# Side-chain swaps in a nanobody against an SCP2 domain-containing protein

The target was an SCP2 domain-containing protein from a Gammaproteobacteria bacterium.

Target sequence: MNTLIERLNADDMLSRHGAYYTTQIAIVSGDDTTCFDIKEGKISRLDSESPDGGFSLIGSRDAWDRYCADVPPPEFNELGAMLGTGHVTVKGEMSVMQSNFMFVRRLVELWREDRIEVQRGHNK

Starting nanobody, numbered sequentially rather than by an antibody scheme: QVQLQESGGGLVQAGGSLRLTCALSERNSSIYTLGWFRQPPGKEREFVASLFLFGDTTHYTDSVKGRFTISRDNAENTLYLQMNSLKTEDTAVYYCAALSASSIGDPETKWYWGQGTQVTVSS

The predicted pose of the binder on its target:
């Protein structure tokens, strides 16, 4: 978790796109929630299960696992595909997501990469 | 409350084309996805195509990719499905659909559906 937050704050794309973005975003994978606080593009982890004033990206564990596969199948190969097919749904302030979807997509991509890297780390 | 009405269905020979139209009677700022599903005879409703509204990203089921094109006209609040190179396997009731963000405390997010339009492809 600390490695994910450090990688998020070091990402040039998130820093550039997020300079004026202040919200909370949750990724909900079945029973597991990862909630982020974003203040002017700086990201920290929240212990909350529900974002205050932001939104949640909600999917089953199976849906997120397919997205995290080495070769994600159709409908699961990117966030827009999962939102476009309803495998991931939105709860909360959709206008907040709309205002900076490039930031949201990159955040989710880095979250995916972290989950893949953690799985590979189990082979140390 | 989103209301969806399909039109443009009918009978067509294999290899032919049809264009389906879906009129949305109310704009909802929480809608983030528009789509088309179909229900073949004796089967469950299945995904065909969708348009994710942020960046107008499109998605298609494999069996229609390259033959069907989803598009929209924001000015007329209308969704289209252009269906080319139709096959008998494309015979189904076609449904226009929309996804909208839900509020905290609301029940699960659900697709909003039109009434459907019949497409029949004869050999």
């Amino acid at each position: 978790m600390n490695t994910l937050i450090e990688r998020l704050n070091a990402d040039d794309m998130l820093s550039r796109h997020g300079a004026y973005y202040t919200t909370q975003i949750a990724i909900v994978s079945g029973d597991d929630t990862t909630c982020f606080d974003i203040k002017e593009g700086k990201i920290s982890r929240l212990d909350s299960e529900s974002p205050d004033g932001g939104f949640s990206l909600i999917g089953s564990r199976d849906a997120w696992d397919r997205y995290c596969a080495d070769v994600p199948p159709p409908e699961f190969n990117e966030l827009g595909a999962m939102l476009g097919t309803g495998h991931v749904t939105v709860k909360g302030e959709m206008s907040v997501m709309q205002s900076n979807f490039m930031f949201v997509r990159r955040l989710v991509e880095l979250w995916r990469e972290d989950r893949i890297e953690v799985q590979r780390g189990h082979n140390k | 409350q989103v209301q969806l009405q399909e039109s443009g269905g009918g009978l067509v020979q294999a290899g032919g084309s049809l264009r389906l139209t879906c009129a949305l009677s109310e704009r909802n700022s929480s809608i983030y996805t528009l789509g088309w599903f179909r229900q073949p005879p004796g089967k469950e409703r299945e995904f065909v195509a969708s348009l994710f509204l942020f960046g107008d990203t499109t998605h298609y089921t494999d069996s229609v990719k390259g033959r069907f094109t989803i598009s929209r006209d924001n000015a007329e609040n209308t969704l289209y499905l252009q269906m080319n190179s139709l096959k008998t396997e494309d015979t189904a009731v076609y449904y226009c659909a929309a996804l909208s963000a839900s509020s905290i405390g609301d029940p699960e997010t659900k697709w909003y559906w039109g009434q459907g339009t019949q497409v029949t492809v004869s050999s």

Nothing was measured in the lab: every structure was modelled, and every effect was judged from the predicted interface.

1. The first mutant combined Ser30 to Leu, Tyr32 to Phe and Ser102 to Asn. In CDR1, Ser30 had grazed target Met94, and Tyr32 had rested on target Leu83, Val90 and Met94. In CDR3, Ser102 had made backbone-to-backbone hydrogen bonds with target Val90 and Gly92. The mutant was predicted to bind far worse than the starting design, which remained the baseline. No reliable pose emerged to show which swap was responsible.

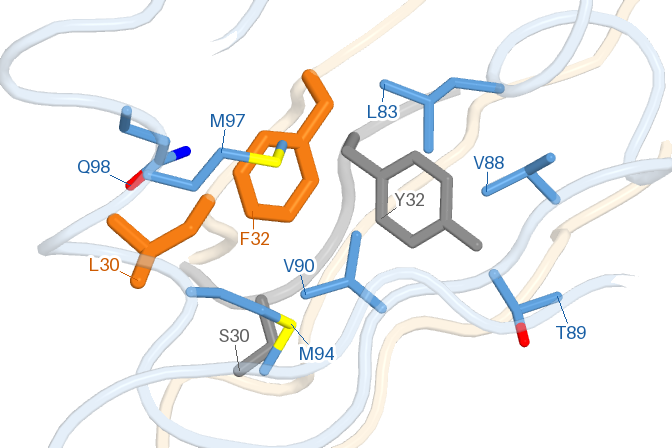
Tyr32 to Phe and Ser30 to Leu near target Leu83, Val90 and Met94, with old side chains gray, new ones orange and target residues blue. In every panel, a dashed line is a polar contact in that particular model; the text counts only contacts that most of the models share.

2. Next came Gly55 to Asp in CDR2 and Asp106 to Glu in CDR3. Gly55 had lacked a consistent partner, while Asp106 had made a backbone hydrogen bond to target Lys91. The pair was predicted to be advantageous and became the baseline. Glu106 kept that bond and Asp55 found no steady contact, so the contacts did not explain the gain.

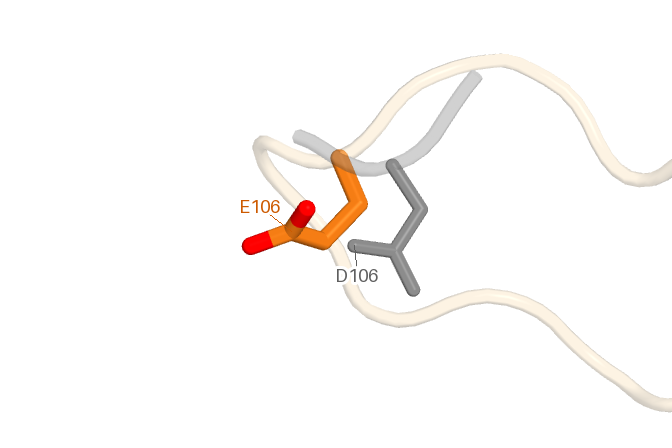
Asp106 to Glu, with no target residue near enough to draw.

3. Ser30 to Gly and Glu108 to Asp accompanied Phe52 to Tyr. Phe52, in CDR2, had covered Gly80, Leu83, Gly84 and Phe101 on the target's helices; Ser30 had brushed target Met94, and Glu108 had touched target Ile58. This mutant underperformed badly in silico and was dropped. Tyr52 lost target Phe101, although Asp108 gained a salt bridge to target Lys91. The added hydroxyl may have suited the nonpolar patch poorly, but it was not tested alone.

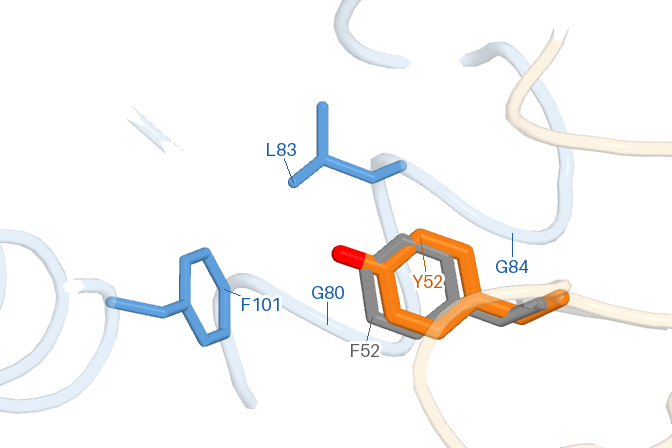
Phe52 to Tyr beside target Gly80, Leu83, Gly84 and Phe101.

4. Thr33 to Ile, Phe54 to Leu and Thr109 to Tyr altered all three CDRs. Thr33 and Thr109 had hydrogen-bonded to the target backbone at Leu83 and Val90, respectively, and Phe54 had lain against target Met94, Met97, Gln98 and Phe101. The combination was predicted to be severely damaging. It could not be placed with confidence, perhaps because both threonines gave up small hydrogen-bonding side chains for bulkier ones.

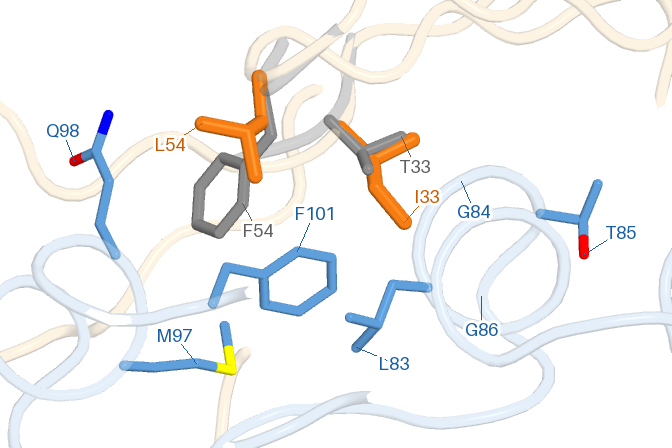
Phe54 to Leu and Thr33 to Ile, overlaid on the baseline pose near target Leu83, Gly84, Met97 and Phe101.

5. This mutant carried Tyr32 to Val, Phe54 to Glu and Ser103 to Ala. The two rings had shared the surface around target Met94, with Tyr32 also bonding to the backbone of target Val90; Ser103 had skimmed target Lys91. Predicted binding fell sharply. No dependable pose was found, and shrinking one aromatic while making the other charged plausibly removed important hydrophobic packing.

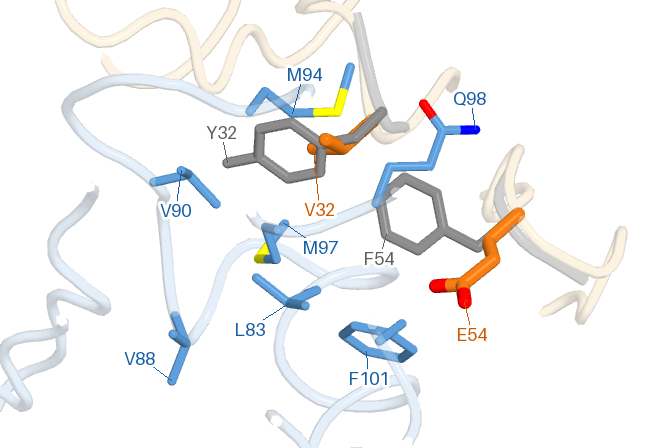
Tyr32 to Val and Phe54 to Glu, overlaid on the baseline pose near target Leu83, Val90, Met94 and Phe101.

6. Thr33 to Leu came with Ser102 to Gly and Ser103 to Thr. Thr33 had bonded to the target backbone at Leu83, and Ser102 at Val90 and Gly92, while Ser103 had only just reached target Lys91. The swaps were predicted to destabilize the complex greatly. The pose was uncertain, but a missing hydroxyl at 33 or a more flexible backbone at 102 could have contributed.

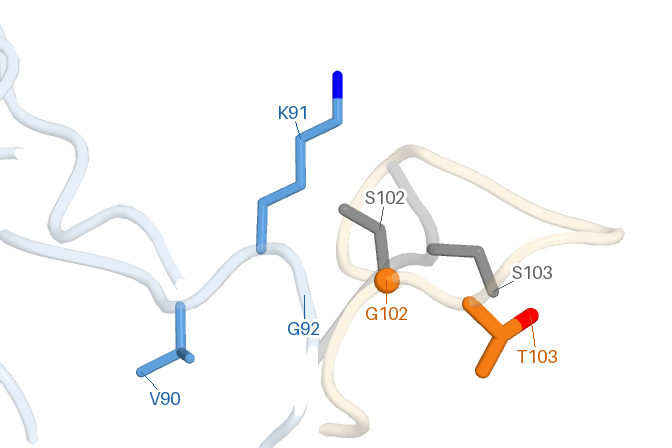
Ser102 to Gly and Ser103 to Thr beside target Val90, Lys91 and Gly92.

7. Within CDR3, Ala101 to Arg joined Ile104 to Tyr and Trp111 to Tyr. Ala101 had nestled against target Val90 and Met94, Ile104 had leaned on target Gly92, and Trp111 had grazed target Thr85 and Gly86. In silico, the mutant fell far below the baseline. It gave no trustworthy pose; a long, charged arginine may not have fitted alanine's hydrophobic site.

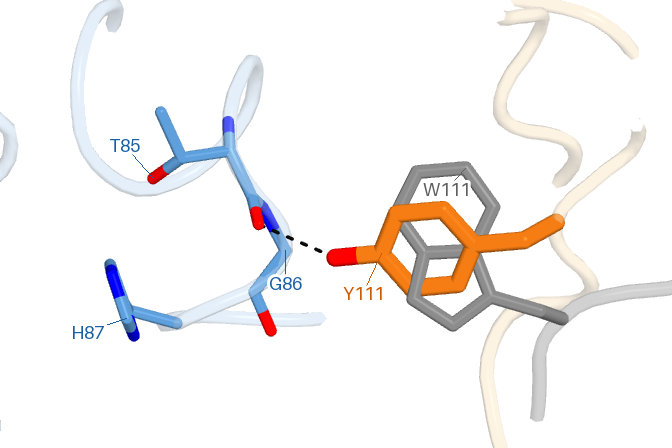
Trp111 to Tyr near target Thr85, Gly86 and His87.

8. Ser30 to Thr, Thr33 to Asn and Phe54 to Leu followed. Ser30 had lain at the edge of target Met94, Thr33 had bonded to the backbone of target Leu83, and Phe54 had covered the target helix from Met94 to Phe101. Much weaker binding was predicted. Asn33 bonded to the backbone of target Gly84 instead, and binder Phe52 and His59 lost their packing there, suggesting a shifted fit. Leu54 retained the ring's partners, and binder Asp55 gained a salt bridge to target Arg105.

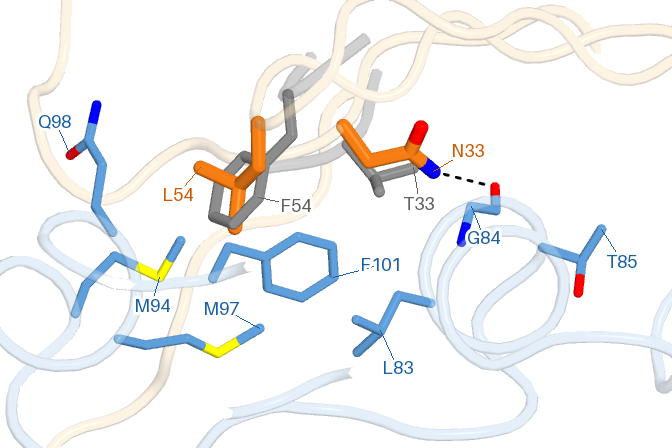
Phe54 to Leu and Thr33 to Asn with target Leu83, Gly84, Met94 and Phe101.

9. Ser29 to Arg and Ile31 to Val were combined with Ala101 to Ile. Both CDR1 residues had lightly touched target Met94, while Ala101 had sat against it and target Val90. These swaps were predicted to be highly damaging. The new residues kept the same partners, but binder His59 lost target Gly84 and binder Glu108 lost target Ile58. Extra bulk at 101 may have nudged the nanobody out of position.

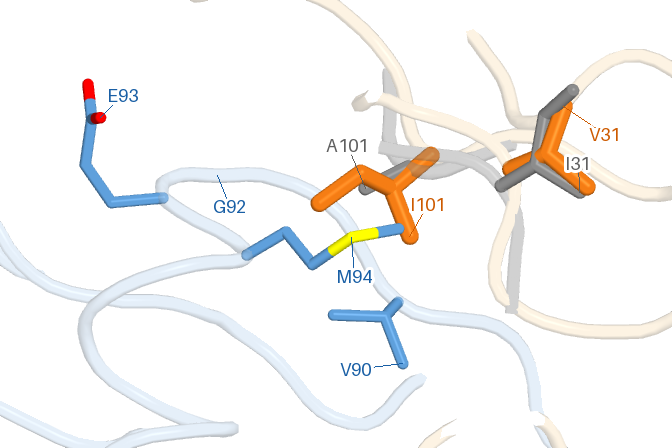
Ala101 to Ile and Ile31 to Val near target Val90, Gly92 and Met94.

10. Ile104 to Pro, Glu106 to Asp and Thr109 to Val changed residues that had respectively touched target Gly92 and hydrogen-bonded with target Lys91 and Val90. The modelled complex was strongly destabilized, with no convincing pose. Asp106 had been compatible with the starting pose, so the likelier causes were proline's backbone constraint or the loss of the hydroxyl at 109 in this background.

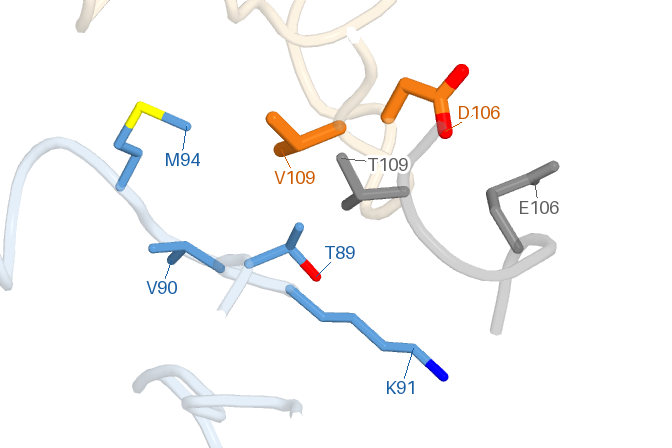
Thr109 to Val and Glu106 to Asp beside target Thr89, Val90 and Lys91.

11. The next swaps were Ser30 to Asn, Ala101 to Val and Pro107 to Ala. Ala101 had contacted target Val90 and Met94, whereas Ser30 and Pro107 had merely brushed target Met94 and Lys91, respectively. The mutant underperformed by a wide margin in silico. Val101 additionally reached target Lys91, but binder His59 and Glu108 lost the same contacts as in mutant 9. That repetition suggested, without isolating it, that a branched side chain crowded position 101.

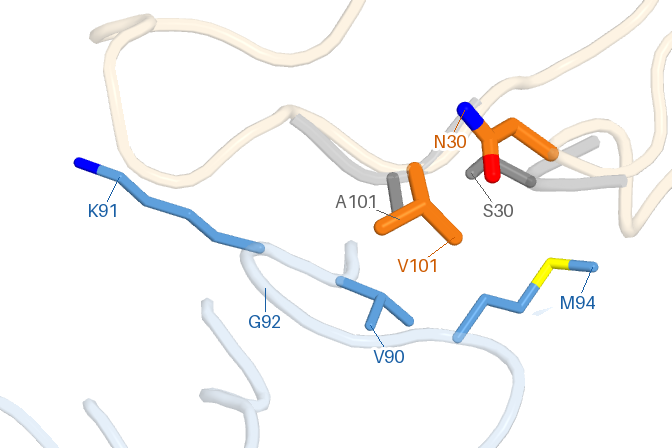
Ala101 to Val and Ser30 to Asn near target Val90, Lys91 and Met94.

12. Phe54 to Ile was tried with Leu99 to Thr and Ser100 to Thr. Phe54 had spanned target Met94, Met97, Gln98 and Phe101; Leu99 had skimmed target Leu83, Gly86 and Thr89, and Ser100 target Val90. The prediction was for far poorer binding. Ile54 no longer reached target Met97, and Thr99 had no consistent contact. Isoleucine probably covered the helix less well than a flat ring, though the threonines may also have mattered.

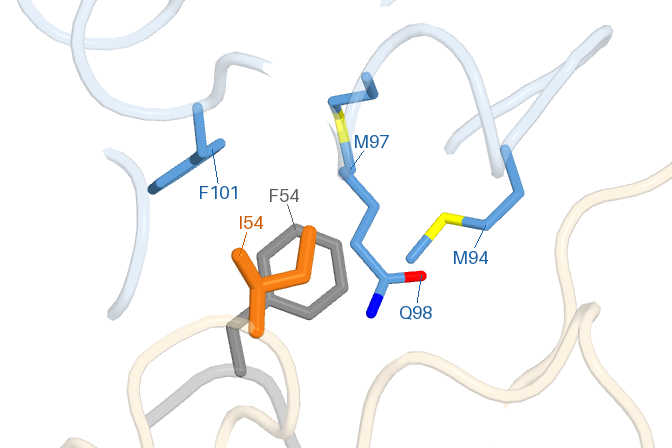
Phe54 to Ile with target Met94, Met97, Gln98 and Phe101.

13. Tyr32 to Met, Ile104 to Trp and Glu108 to Asp came together. Tyr32 had engaged target Leu83, Val90 and Met94, Ile104 target Gly92, and Glu108 target Ile58. The set was predicted to be very damaging. Trp104 spread onto target Pro51, Gly54, Phe55 and Lys91, and Asp108 formed a salt bridge with that lysine. Met32, however, lost target Met94 and the hydrogen bond to target Val90, which may have outweighed those additions.

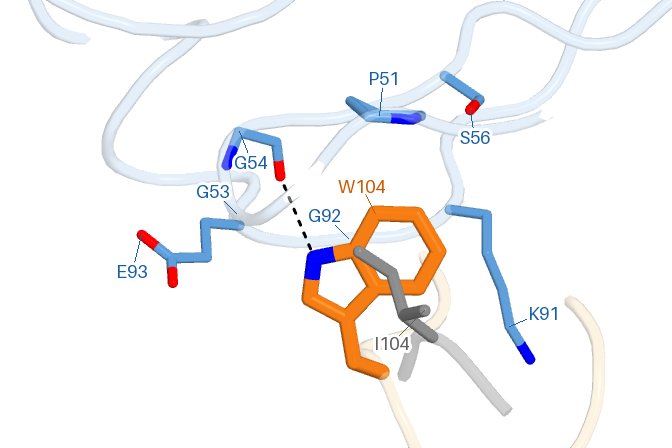
Ile104 to Trp among target Pro51, Gly54, Lys91 and Gly92.

14. Phe52 to Leu, Thr57 to Ser and Ser102 to Ala made up another mutant. Phe52 had rested on target Gly80, Leu83, Gly84 and Phe101, Thr57 had lacked a steady partner, and Ser102 had paired with the target backbone at Val90 and Gly92. It outperformed the baseline in silico and replaced it. Leu52 gave up target Gly84 but, unlike tyrosine, held target Phe101. Ala102 preserved the backbone pairing and added packing against target Lys91, while Ser57 stayed unengaged. Either nonpolar swap could have improved the fit.

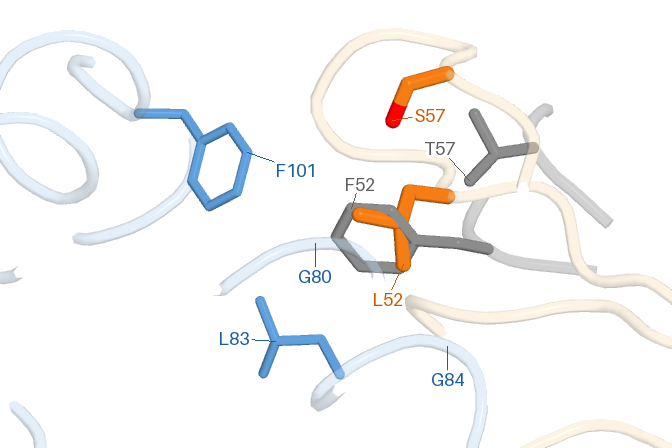
Phe52 to Leu and Thr57 to Ser with target Gly80, Leu83, Gly84 and Phe101.

15. Ser100 to Arg, Ser103 to Gly and Thr109 to Ala were made on that baseline, where Ser100 had no regular contact, Ser103 grazed target Lys91, and Thr109 lay against target Thr89. The mutant was predicted to bind better and was kept. Arg100 found no steady partner, and the other two kept theirs. Binder Asp55 lost a salt bridge to target Arg105 and binder Ile104 lost target Gly92, so the contacts left the improvement unexplained.

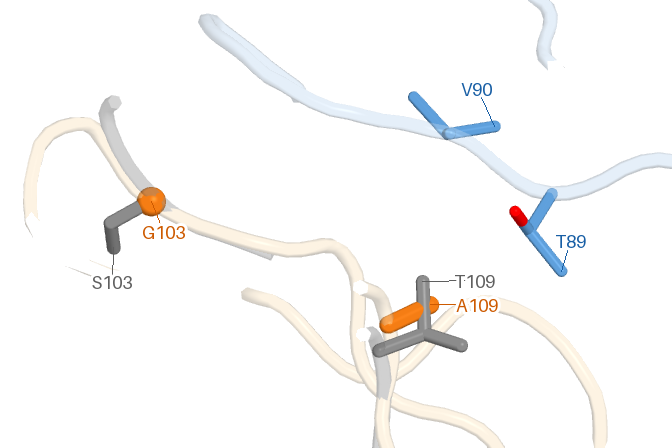
Thr109 to Ala and Ser103 to Gly near target Thr89 and Val90.

Mutant 15 was the best design, carrying its own swaps and those of mutants 2 and 14, and it was predicted to bind far better than the start.

Final sequence: QVQLQESGGGLVQAGGSLRLTCALSERNSSIYTLGWFRQPPGKEREFVASLLLFDDSTHYTDSVKGRFTISRDNAENTLYLQMNSLKTEDTAVYYCAALRAAGIGEPEAKWYWGQGTQVTVSS

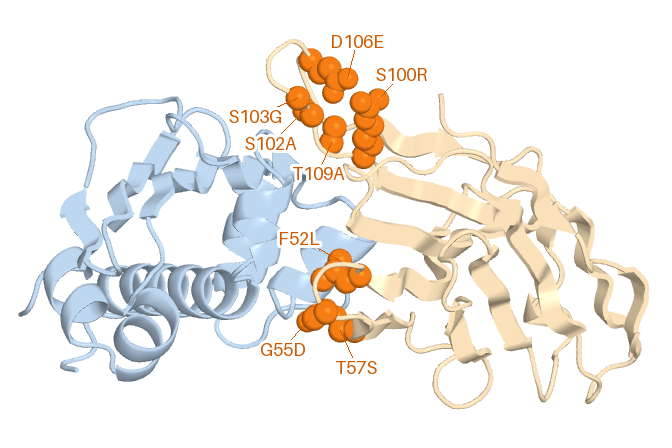
The final complex, with the target pale blue, the nanobody pale orange and side chains that differ from the start as orange spheres.

The predictions favored hydrophobic cover over target Leu83, Val90, Met94 and Phe101. On the binder, that meant tyrosine at 32, offering both a ring and a hydrogen bond, phenylalanine at 54, and nonpolar leucine or phenylalanine at 52. They also favored hydrogen bonds to the target's backbone, from binder Thr33 and from the main chain at 102, where alanine or serine fitted beside a small Ala101. Binder Phe47, His59, Glu106, Ala109 and Trp111 supplied further contacts.

Because every swap had companions, the warnings were inferences. The predictions disfavored mutants that replaced binder Tyr32, Thr33 or Phe54, enlarged Ala101, or put tyrosine at 52. New salt bridges to target Lys91 or Arg105 did not rescue such mutants, which argued for preserving close packing and backbone hydrogen bonds before adding charge pairs.